# Shaping a minibinder for DNA-deoxyinosine glycosylase

The starting design is a 94-residue minibinder whose four helices lie against a DNA-deoxyinosine glycosylase from Coriobacteriia.

Target sequence: MGTREEKNWELIGDVLAAEGSGKSPRVFSSRRTLFGIPSALDQELEALSNEAAERARDQIAQEQGPRKAAGIDAAPREPQPEDGWKAPAAAHRVVHPLEPVFDEQSSVLILGTMPSPKSRETGFYYNHPQNRFWKVMAALFDEPLPASNDEKRALALRHGIALWDVLAECTIKGASDGSIADCVPNDIGWLLGKTPIQAVFCTGAKAAELYGKRCEAAAGMPATRLPSTSPANAATSLDQLIEAYQAILPFCR

Starting binder: MKLTFLEKQVILWINYGKKNGLTQEEVDEELLEALAEQDAFIEDGGSEEEFEERAEKYYKKEMPDDLPEEENVTDEEKAEAKEYAERILERKKQ

Co-folded model of the target and the binder:
Amino acid sequence: MGTREEKNWELIGDVLAAEGSGKSPRVFSSRRTLFGIPSALDQELEALSNEAAERARDQIAQEQGPRKAAGIDAAPREPQPEDGWKAPAAAHRVVHPLEPVFDEQSSVLILGTMPSPKSRETGFYYNHPQNRFWKVMAALFDEPLPASNDEKRALALRHGIALWDVLAECTIKGASDGSIADCVPNDIGWLLGKTPIQAVFCTGAKAAELYGKRCEAAAGMPATRLPSTSPANAATSLDQLIEAYQAILPFCR
Amino acid sequence: MKLTFLEKQVILWINYGKKNGLTQEEVDEELLEALAEQDAFIEDGGSEEEFEERAEKYYKKEMPDDLPEEENVTDEEKAEAKEYAERILERKKQ
Repeated sequence: MGTREEKNWELIGDVLAAEGSGKSPRVFSSRRTLFGIPSALDQELEALSNEAAERARDQIAQEQGPRKAAGIDAAPREPQPEDGWKAPAAAHRVVHPLEPVFDEQSSVLILGTMPSPKSRETGFYYNHPQNRFWKVMAALFDEPLPASNDEKRALALRHGIALWDVLAECTIKGASDGSIADCVPNDIGWLLGKTPIQAVFCTGAKAAELYGKRCEAAAGMPATRLPSTSPANAATSLDQLIEAYQAILPFCR
Repeated sequence: MKLTFLEKQVILWINYGKKNGLTQEEVDEELLEALAEQDAFIEDGGSEEEFEERAEKYYKKEMPDDLPEEENVTDEEKAEAKEYAERILERKKQ
């Protein structure tokens, strides 16, 4: 059941500070805009409060008032009762919260970059409802779609699949340009040393790039890139993902 | 005037993020991931046009409430999407 409610502030860019910032419409544009993108800044710095301050009064009024909205007006979807955006926090670290999945018979390793907010909230890999990973796994092995984290773990281990991610933690430096500044990779070589893993695969281009830059030399094993199963990879259909992921089968048990 | 594909993605992911309680950084990460997957698709021999057509079809099917028809997007909204997209492209270079 994972909800993103709370405990799940371990997003890359997570906001601890939801505490003070409230929502701020702001992007980086001083005028109130259709997106009403509320940076934490906006509530506070307001839109450059000043420029705004003058005319701003009307802009601010619009945000709170009528349409709030010059931008995409909330009225329509209503919906983000709490503001639209969660405010970004002061600098802080995002730490990978999930243990790797593996056992002594794991023969193939699949790596992403870092678990999504939903995966961190629900406590297991690829748990975002729109992530197709488990549908792909079920299809590859002609098995029912696993529903619980225990079933997902069992499916992976039964077929010799280890799961982890490239990044162990990242430091978020604040709202400006350096929002994600220093990332520390997981020690993939440690995992390889404990398992009979014969092949490493990365889900998505970003994971593959980071693995090559930050993990490959120390791990001593190259990785094969697979298309991302996330909705960010909208151009690749479920059937095409299933076809691409067949590449792991020679290394599974 | 006309939205580029990235500007459409900006609108879509912002609408999705607001609906689902994402932070701006989380929306930025979705956009950056999408750009990386597009680059990989092209590197693997696909065309930019094919990627965009497939992605828009997916958006209409799976995320229909998040990408409005272009005629329903005001000029001000388009300008803002352009500004956002430019910032994302600058981040991609990092």

Binder helices 1 and 4 cover the target loop around Phe35 and Ile37. Helix 2 runs past target Ser228 and Ser230 to Arg225, while helix 3 rests on target Ala234 and Ala235. All structures here are modeled, and the effects on binding are estimates that no experiment has tested.

Each mutant is compared with the reference, the best design so far. Its edits carry forward only if it becomes the new reference.

## Helix 2 and its neighbors

The first mutant combines Ile14→Val and Glu30→Tyr. Binder Ile14 lies against target Phe35 and Ile37, while Glu30 grazes target Ala232. The predicted effect is positive, and this mutant becomes the reference. In a shifted pose, Tyr30 hydrogen-bonds to target His128, and Val14 touches its partners more lightly. The tyrosine's reach may explain the gain, though neither edit is tested alone.

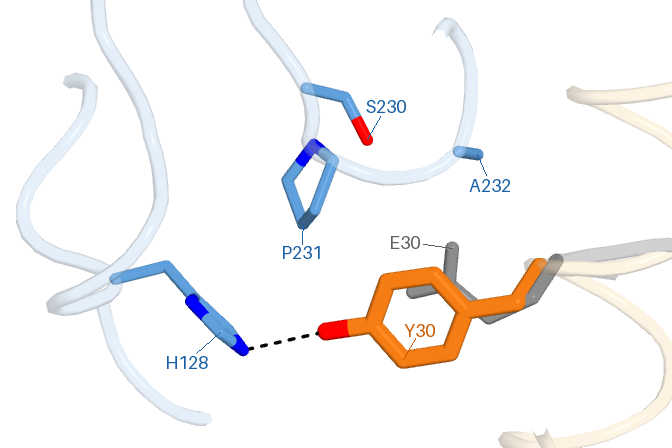
Glu30→Tyr near target His128 and Ala232, with the old side chain gray, the new one orange and target residues blue. Here and below, any dashes link polar atoms that lie close in one sampled model; only those that persist from model to model count as bonds in the text.

Next come Gln24→Lys, Glu48→Leu and Lys92→Tyr. Of the old residues, only Gln24 has a steady partner, target Trp85. Predicted binding is about the same, so the reference stays. Tyr92 forms a backbone hydrogen bond with target Ala175, but Lys24 disengages and binder Glu33 loses its bond to target Ser228. Gains and losses may cancel.

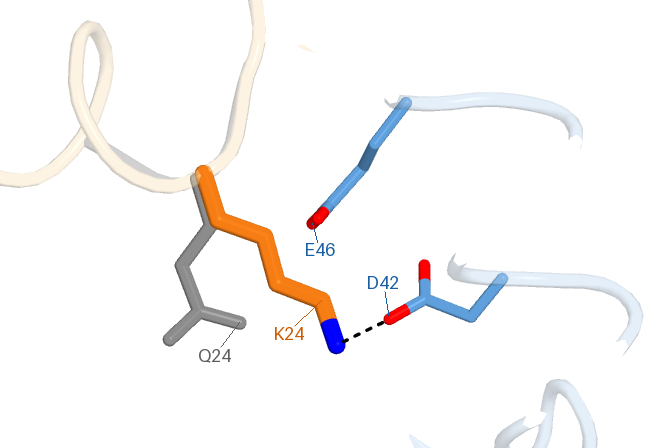
Gln24→Lys with target Asp42 and Glu46, the old binder overlaid on the new pose.

Asp44→Tyr, Glu76→Phe and Glu77→Ile replace three acids. Asp44 forms a salt bridge with target Arg225, Glu77 brushes target Leu34, and Glu76 has no partner. Predicted binding is far weaker, and the mutant cannot be placed reliably. Losing the salt bridge is a plausible cause, since tyrosine offers arginine no opposite charge.

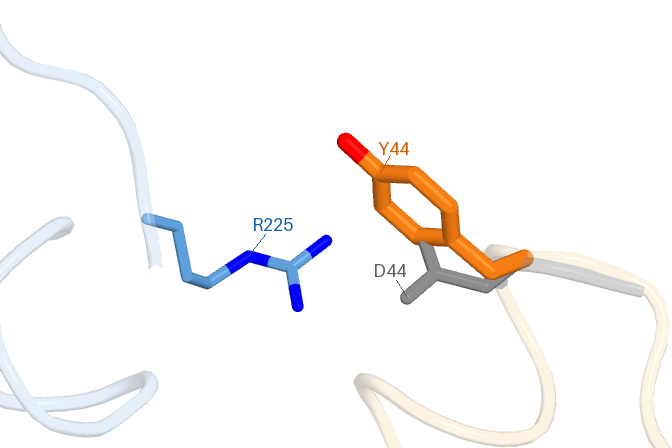
Asp44→Tyr beside target Arg225, overlaid on the reference pose.

Glu37→Leu and Glu80→Arg change two residues that hydrogen-bond to target backbone, the former at Ala205 and Ser228, the latter at Leu34 and Phe35. The pair is predicted to impair binding severely, and no dependable pose emerges. Carboxylates suit exposed backbone NH groups, and probably neither replacement can fill that role.

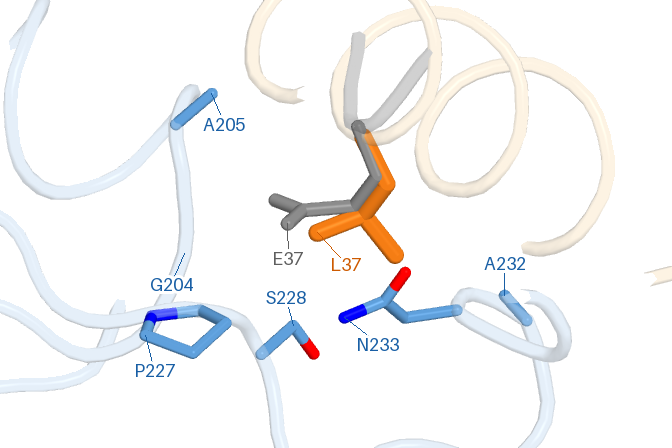
Glu37→Leu near target Gly204, Ala205 and Ser228, overlaid on the reference pose.

## Connecting loops and flanking helices

Another mutant carries Thr23→Gln, Ala55→Leu and Met63→Val. Thr23 has no steady contact, Ala55 sits against target Ala234 and Ala235, and Met63 skims target Gln130. The predicted effect is strongly negative. Leu55 keeps the same partners, but the binder sits differently, perhaps because leucine needs more room.

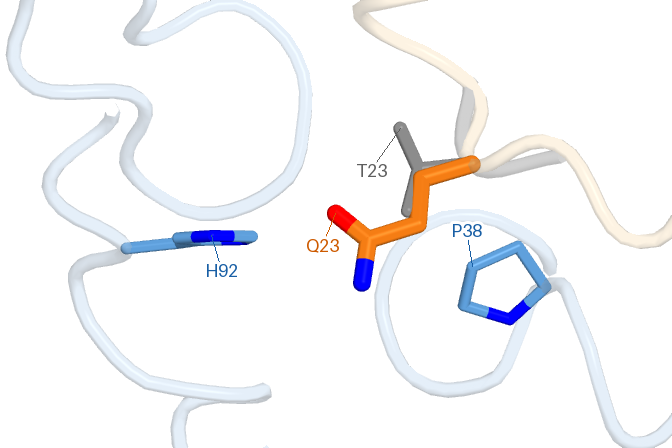
Thr23→Gln with target Pro38 and His92, the old binder overlaid on the new pose.

Lys18→Ser, Ala40→Arg and Arg91→Phe follow. Lys18 lightly touches the target's Phe35 loop, Ala40 grazes target Ala205 and Arg225, and Arg91 is unengaged. Predicted binding falls sharply. Phe91 finds new packing, but Arg40 lands near target Lys206, and binder Glu37 loses its bond to target Ala205. Repulsion between the positive charges may contribute.

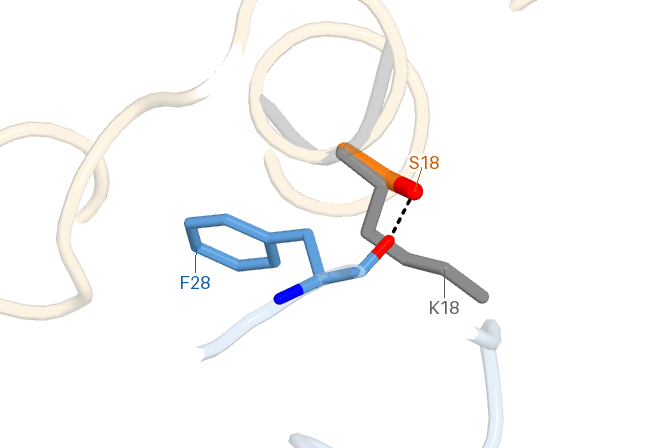
Lys18→Ser with target Phe28, the old binder overlaid on the new pose.

Glu33→Ala changes a residue that hydrogen-bonds to target Ser228 and Ser230. It comes with Ala40→Leu and, away from the interface, Glu83→Arg. Binding is predicted to be much weaker. Leu40 settles against target Ala205 and Arg225, but that packing apparently cannot replace the serine bonds.

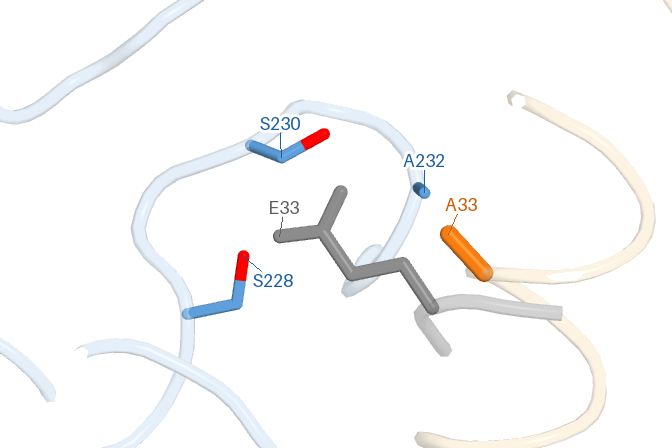
Glu33→Ala beside target Ser228, Ser230 and Ala232.

Among Leu22→Lys, Glu26→Ile and Tyr84→Met, only the Glu26 edit alters a steady contact, with target Pro117. The result is a large predicted loss. None of the new residues engages the target, and binder Tyr16 loses its hydrogen bond to target His128, so the harm may come partly through the shifted pose.

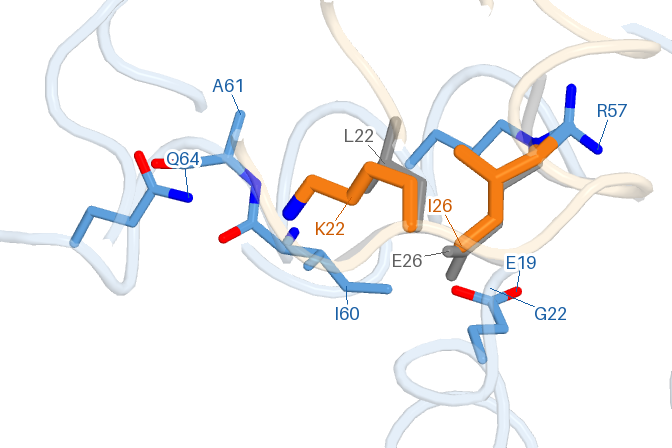
Leu22→Lys and Glu26→Ile with target Glu19, Arg57 and Ile60, the old binder overlaid on the new pose.

Val14→Ile restores the original residue where valine brushes target Phe35 and Ile37, alongside Glu56→Lys and Glu70→Asp at noncontacting positions. Predicted binding is weaker. Ile14 now only grazes target Trp85. The larger side chain may fit less well, although the other edits could also matter.

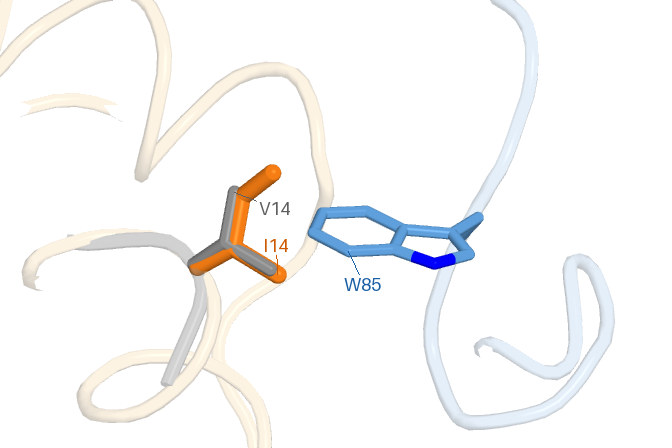
Val14→Ile near target Trp85, the old binder overlaid on the new pose.

## Between the target's Ala234 and Phe35 loops

Gly21→Tyr, Tyr58→Asn and Tyr84→Ile come together. Tyr58 leans on target Ala234, while the other two lack steady contacts. This mutant is predicted to impair binding greatly. Asn58 gains a hydrogen bond to the backbone of target Ala234, and Tyr21 reaches target Arg77. However, binder Glu37 and Glu80 both give up backbone bonds, which may be worth more.

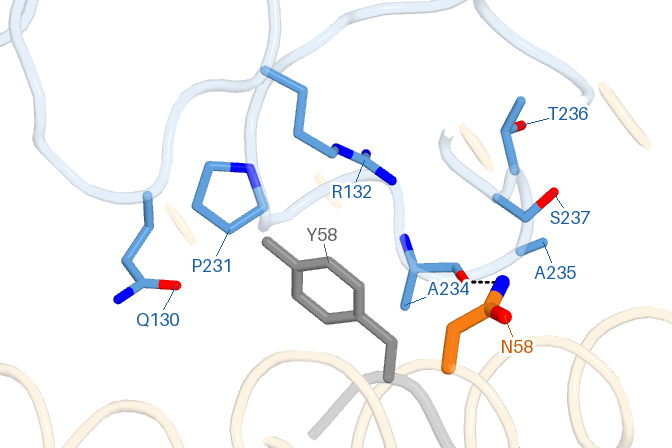
Tyr58→Asn near target Arg132, Ala234 and Ser237.

Glu26→Ser, Glu37→Lys and Arg91→Glu alter, respectively, the contact with target Pro117, the bonds to target Ala205 and Ser228, and an unengaged position. The predicted effect is strongly negative, with the pose left uncertain. Lysine's side chain cannot accept hydrogen bonds as glutamate's does, a likely problem at position 37.

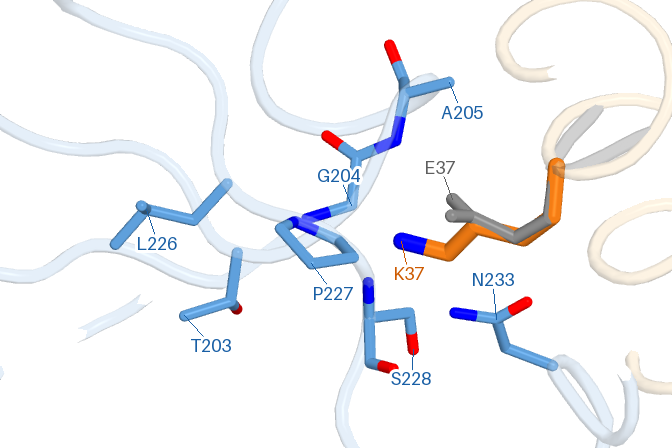
Glu37→Lys near target Gly204, Ala205 and Ser228, overlaid on the reference pose.

Val14→Ala trims the side chain beside target Phe35 and Ile37, while Glu76→Ser changes one with no partner. Predicted binding is essentially unchanged, and the reference stays. After a shift, Ala14 nestles against target Leu34 and Phe35, suggesting that a small residue is enough here.

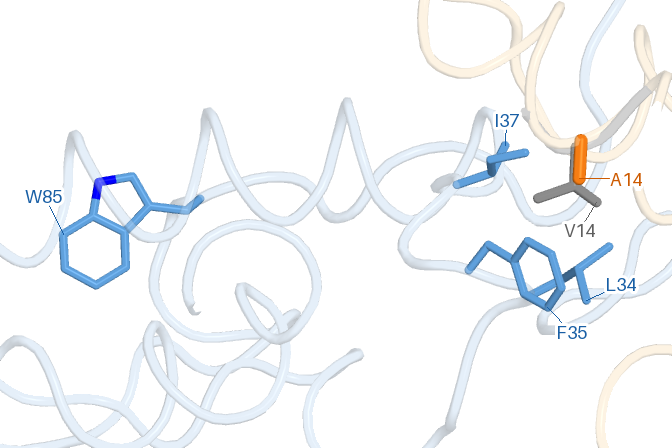
Val14→Ala with target Leu34, Phe35, Ile37 and Trp85.

Leu22→Ile, Ala40→Lys and Gln94→Met are next. Leu22 is unengaged, Ala40 skims target Ala205 and Arg225, and Gln94 brushes target Ser179. Predicted binding is far weaker. Met94 keeps its light contact, but Lys40 presses a positive charge against target Arg225. That repulsion may explain why binder Glu37 loses its bond to target Ser228.

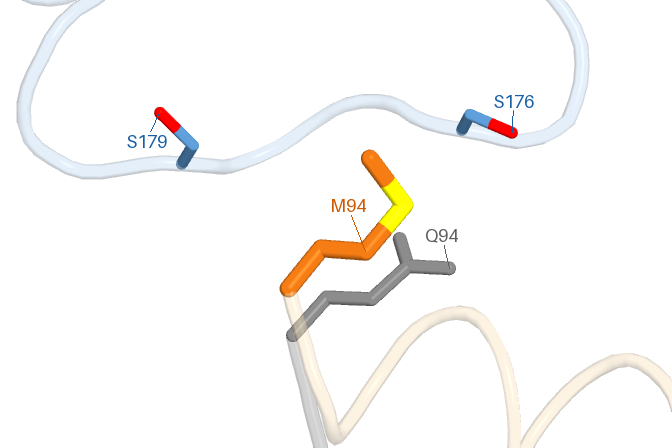
Gln94→Met near target Ser176 and Ser179.

## Aromatic residues around target Pro231 and His128

Tyr58→Phe removes a hydroxyl from the ring on target Ala234, while Tyr84→Trp and Lys92→Tyr change residues without steady contacts. Together they are predicted to improve binding, making this the new reference. Phe58 now contacts target Arg132 and Pro231 as well, Trp84 meets target Thr33, and Tyr92 meets target Ala175. Broader packing probably helps, but no edit can be singled out, and Tyr92 appeared earlier in a mutant with no net gain.

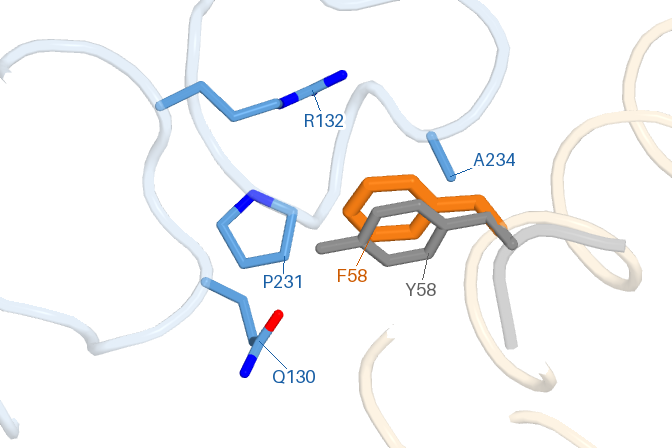
Tyr58→Phe among target Gln130, Arg132, Pro231 and Ala234.

Leu12→Phe, Trp13→Phe and Phe58→Tyr revisit this patch. Leu12 has no partner, Trp13 lies on target His128 and Pro231, and Phe58 spans target Arg132, Pro231 and Ala234. Predicted binding drops steeply. In a different pose, Phe13 loses target His128 and Tyr58 retains only target Ala234, suggesting that the particular rings matter.

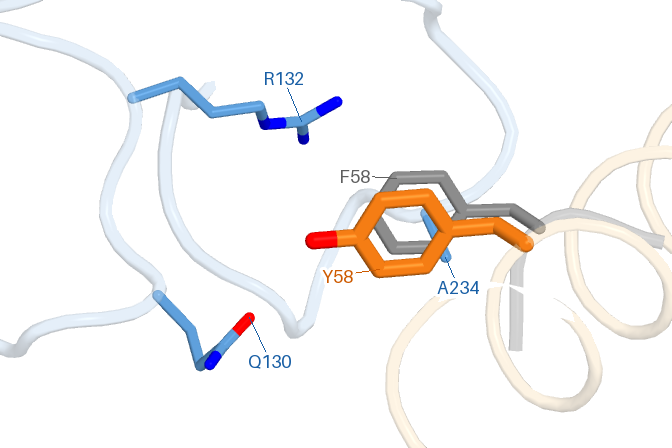
Phe58→Tyr with target Gln130, Arg132 and Ala234, the old binder overlaid on the new pose.

Tyr16→Arg, Glu25→Gly and Glu37→Arg all alter contacts. Tyr16 hydrogen-bonds to target His128, Glu25 bonds to the backbone of target Ala40, and Glu37 now rests on target Ala232 and Asn233. The predicted effect is strongly negative, and no reliable placement is found. Lost bonds, added positive charge and a helix loosened by glycine could each contribute.

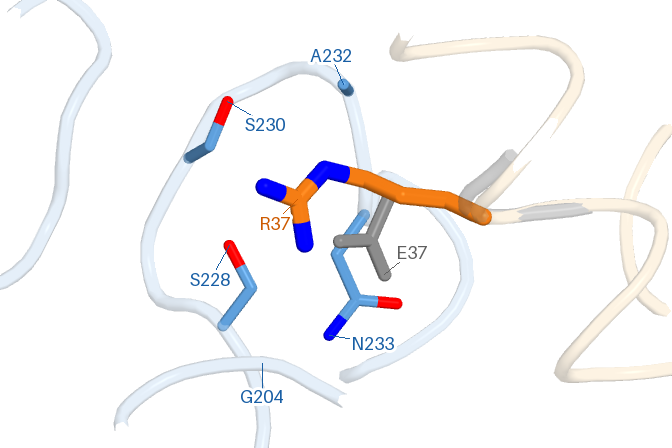
Glu37→Arg near target Ser228, Ala232 and Asn233, overlaid on the reference pose.

Val14→Ile, Tyr16→Leu and Tyr59→Phe change the packing on target Phe35 and Ile37 and the residues hydrogen-bonded to target His128 and the backbone of target Pro231. Predicted binding is much weaker. The binder sits differently, with Ile14 disengaged, Leu16 grazing target Trp9 and Phe59 still on target Ala234. The tyrosine hydroxyls may have helped fix its orientation.

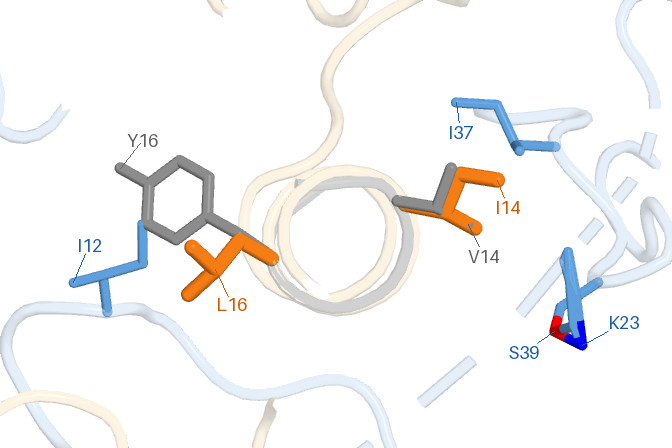
Val14→Ile and Tyr16→Leu with target Ile12, Lys23, Ile37 and Ser39, the old binder overlaid on the new pose.

## The whole interface

The best design carries Ile14→Val, Glu30→Tyr, Tyr58→Phe, Tyr84→Trp and Lys92→Tyr. Its predicted binding is far stronger than the starting design's, and its interface is modeled with confidence.

Final binder: MKLTFLEKQVILWVNYGKKNGLTQEEVDEYLLEALAEQDAFIEDGGSEEEFEERAEKFYKKEMPDDLPEEENVTDEEKAEAKEWAERILERYKQ

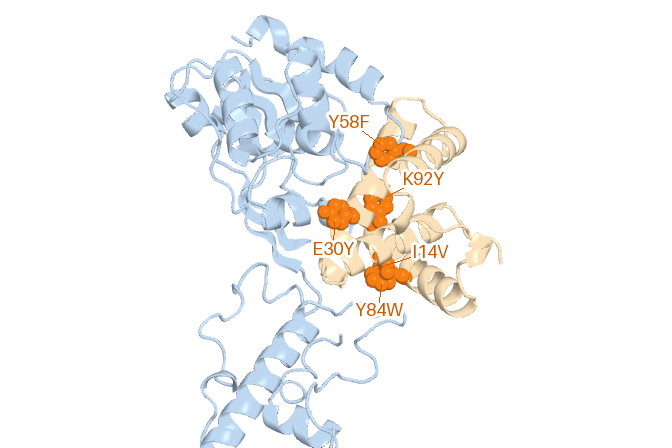
The final complex, with the target pale blue, the binder pale orange and the side chains that differ from the start as orange spheres.

Because the edits came in groups, preferences at single positions remain inferences. The predictions favor an acidic face on binder helix 2, with Glu33 bonding to target Ser230, Glu37 beside target Asn233 and Asp44 paired with target Arg225. On helix 4, they favor Glu80 as a hydrogen-bond acceptor at target Thr33 and Leu34.

They also favor aromatic binder residues: Trp13, Tyr16 and Tyr30 around target His128, Phe58 and Tyr59 around target Pro231 and Ala234, and possibly Trp84 and Tyr92. A small nonpolar residue, valine or alanine, suits binder position 14 against target Phe35.

The predictions argue against removing the interface acids, putting bulky or positive residues at binder position 40, placing a positive charge at 37, or sacrificing the tyrosine hydroxyls at 16 and 59.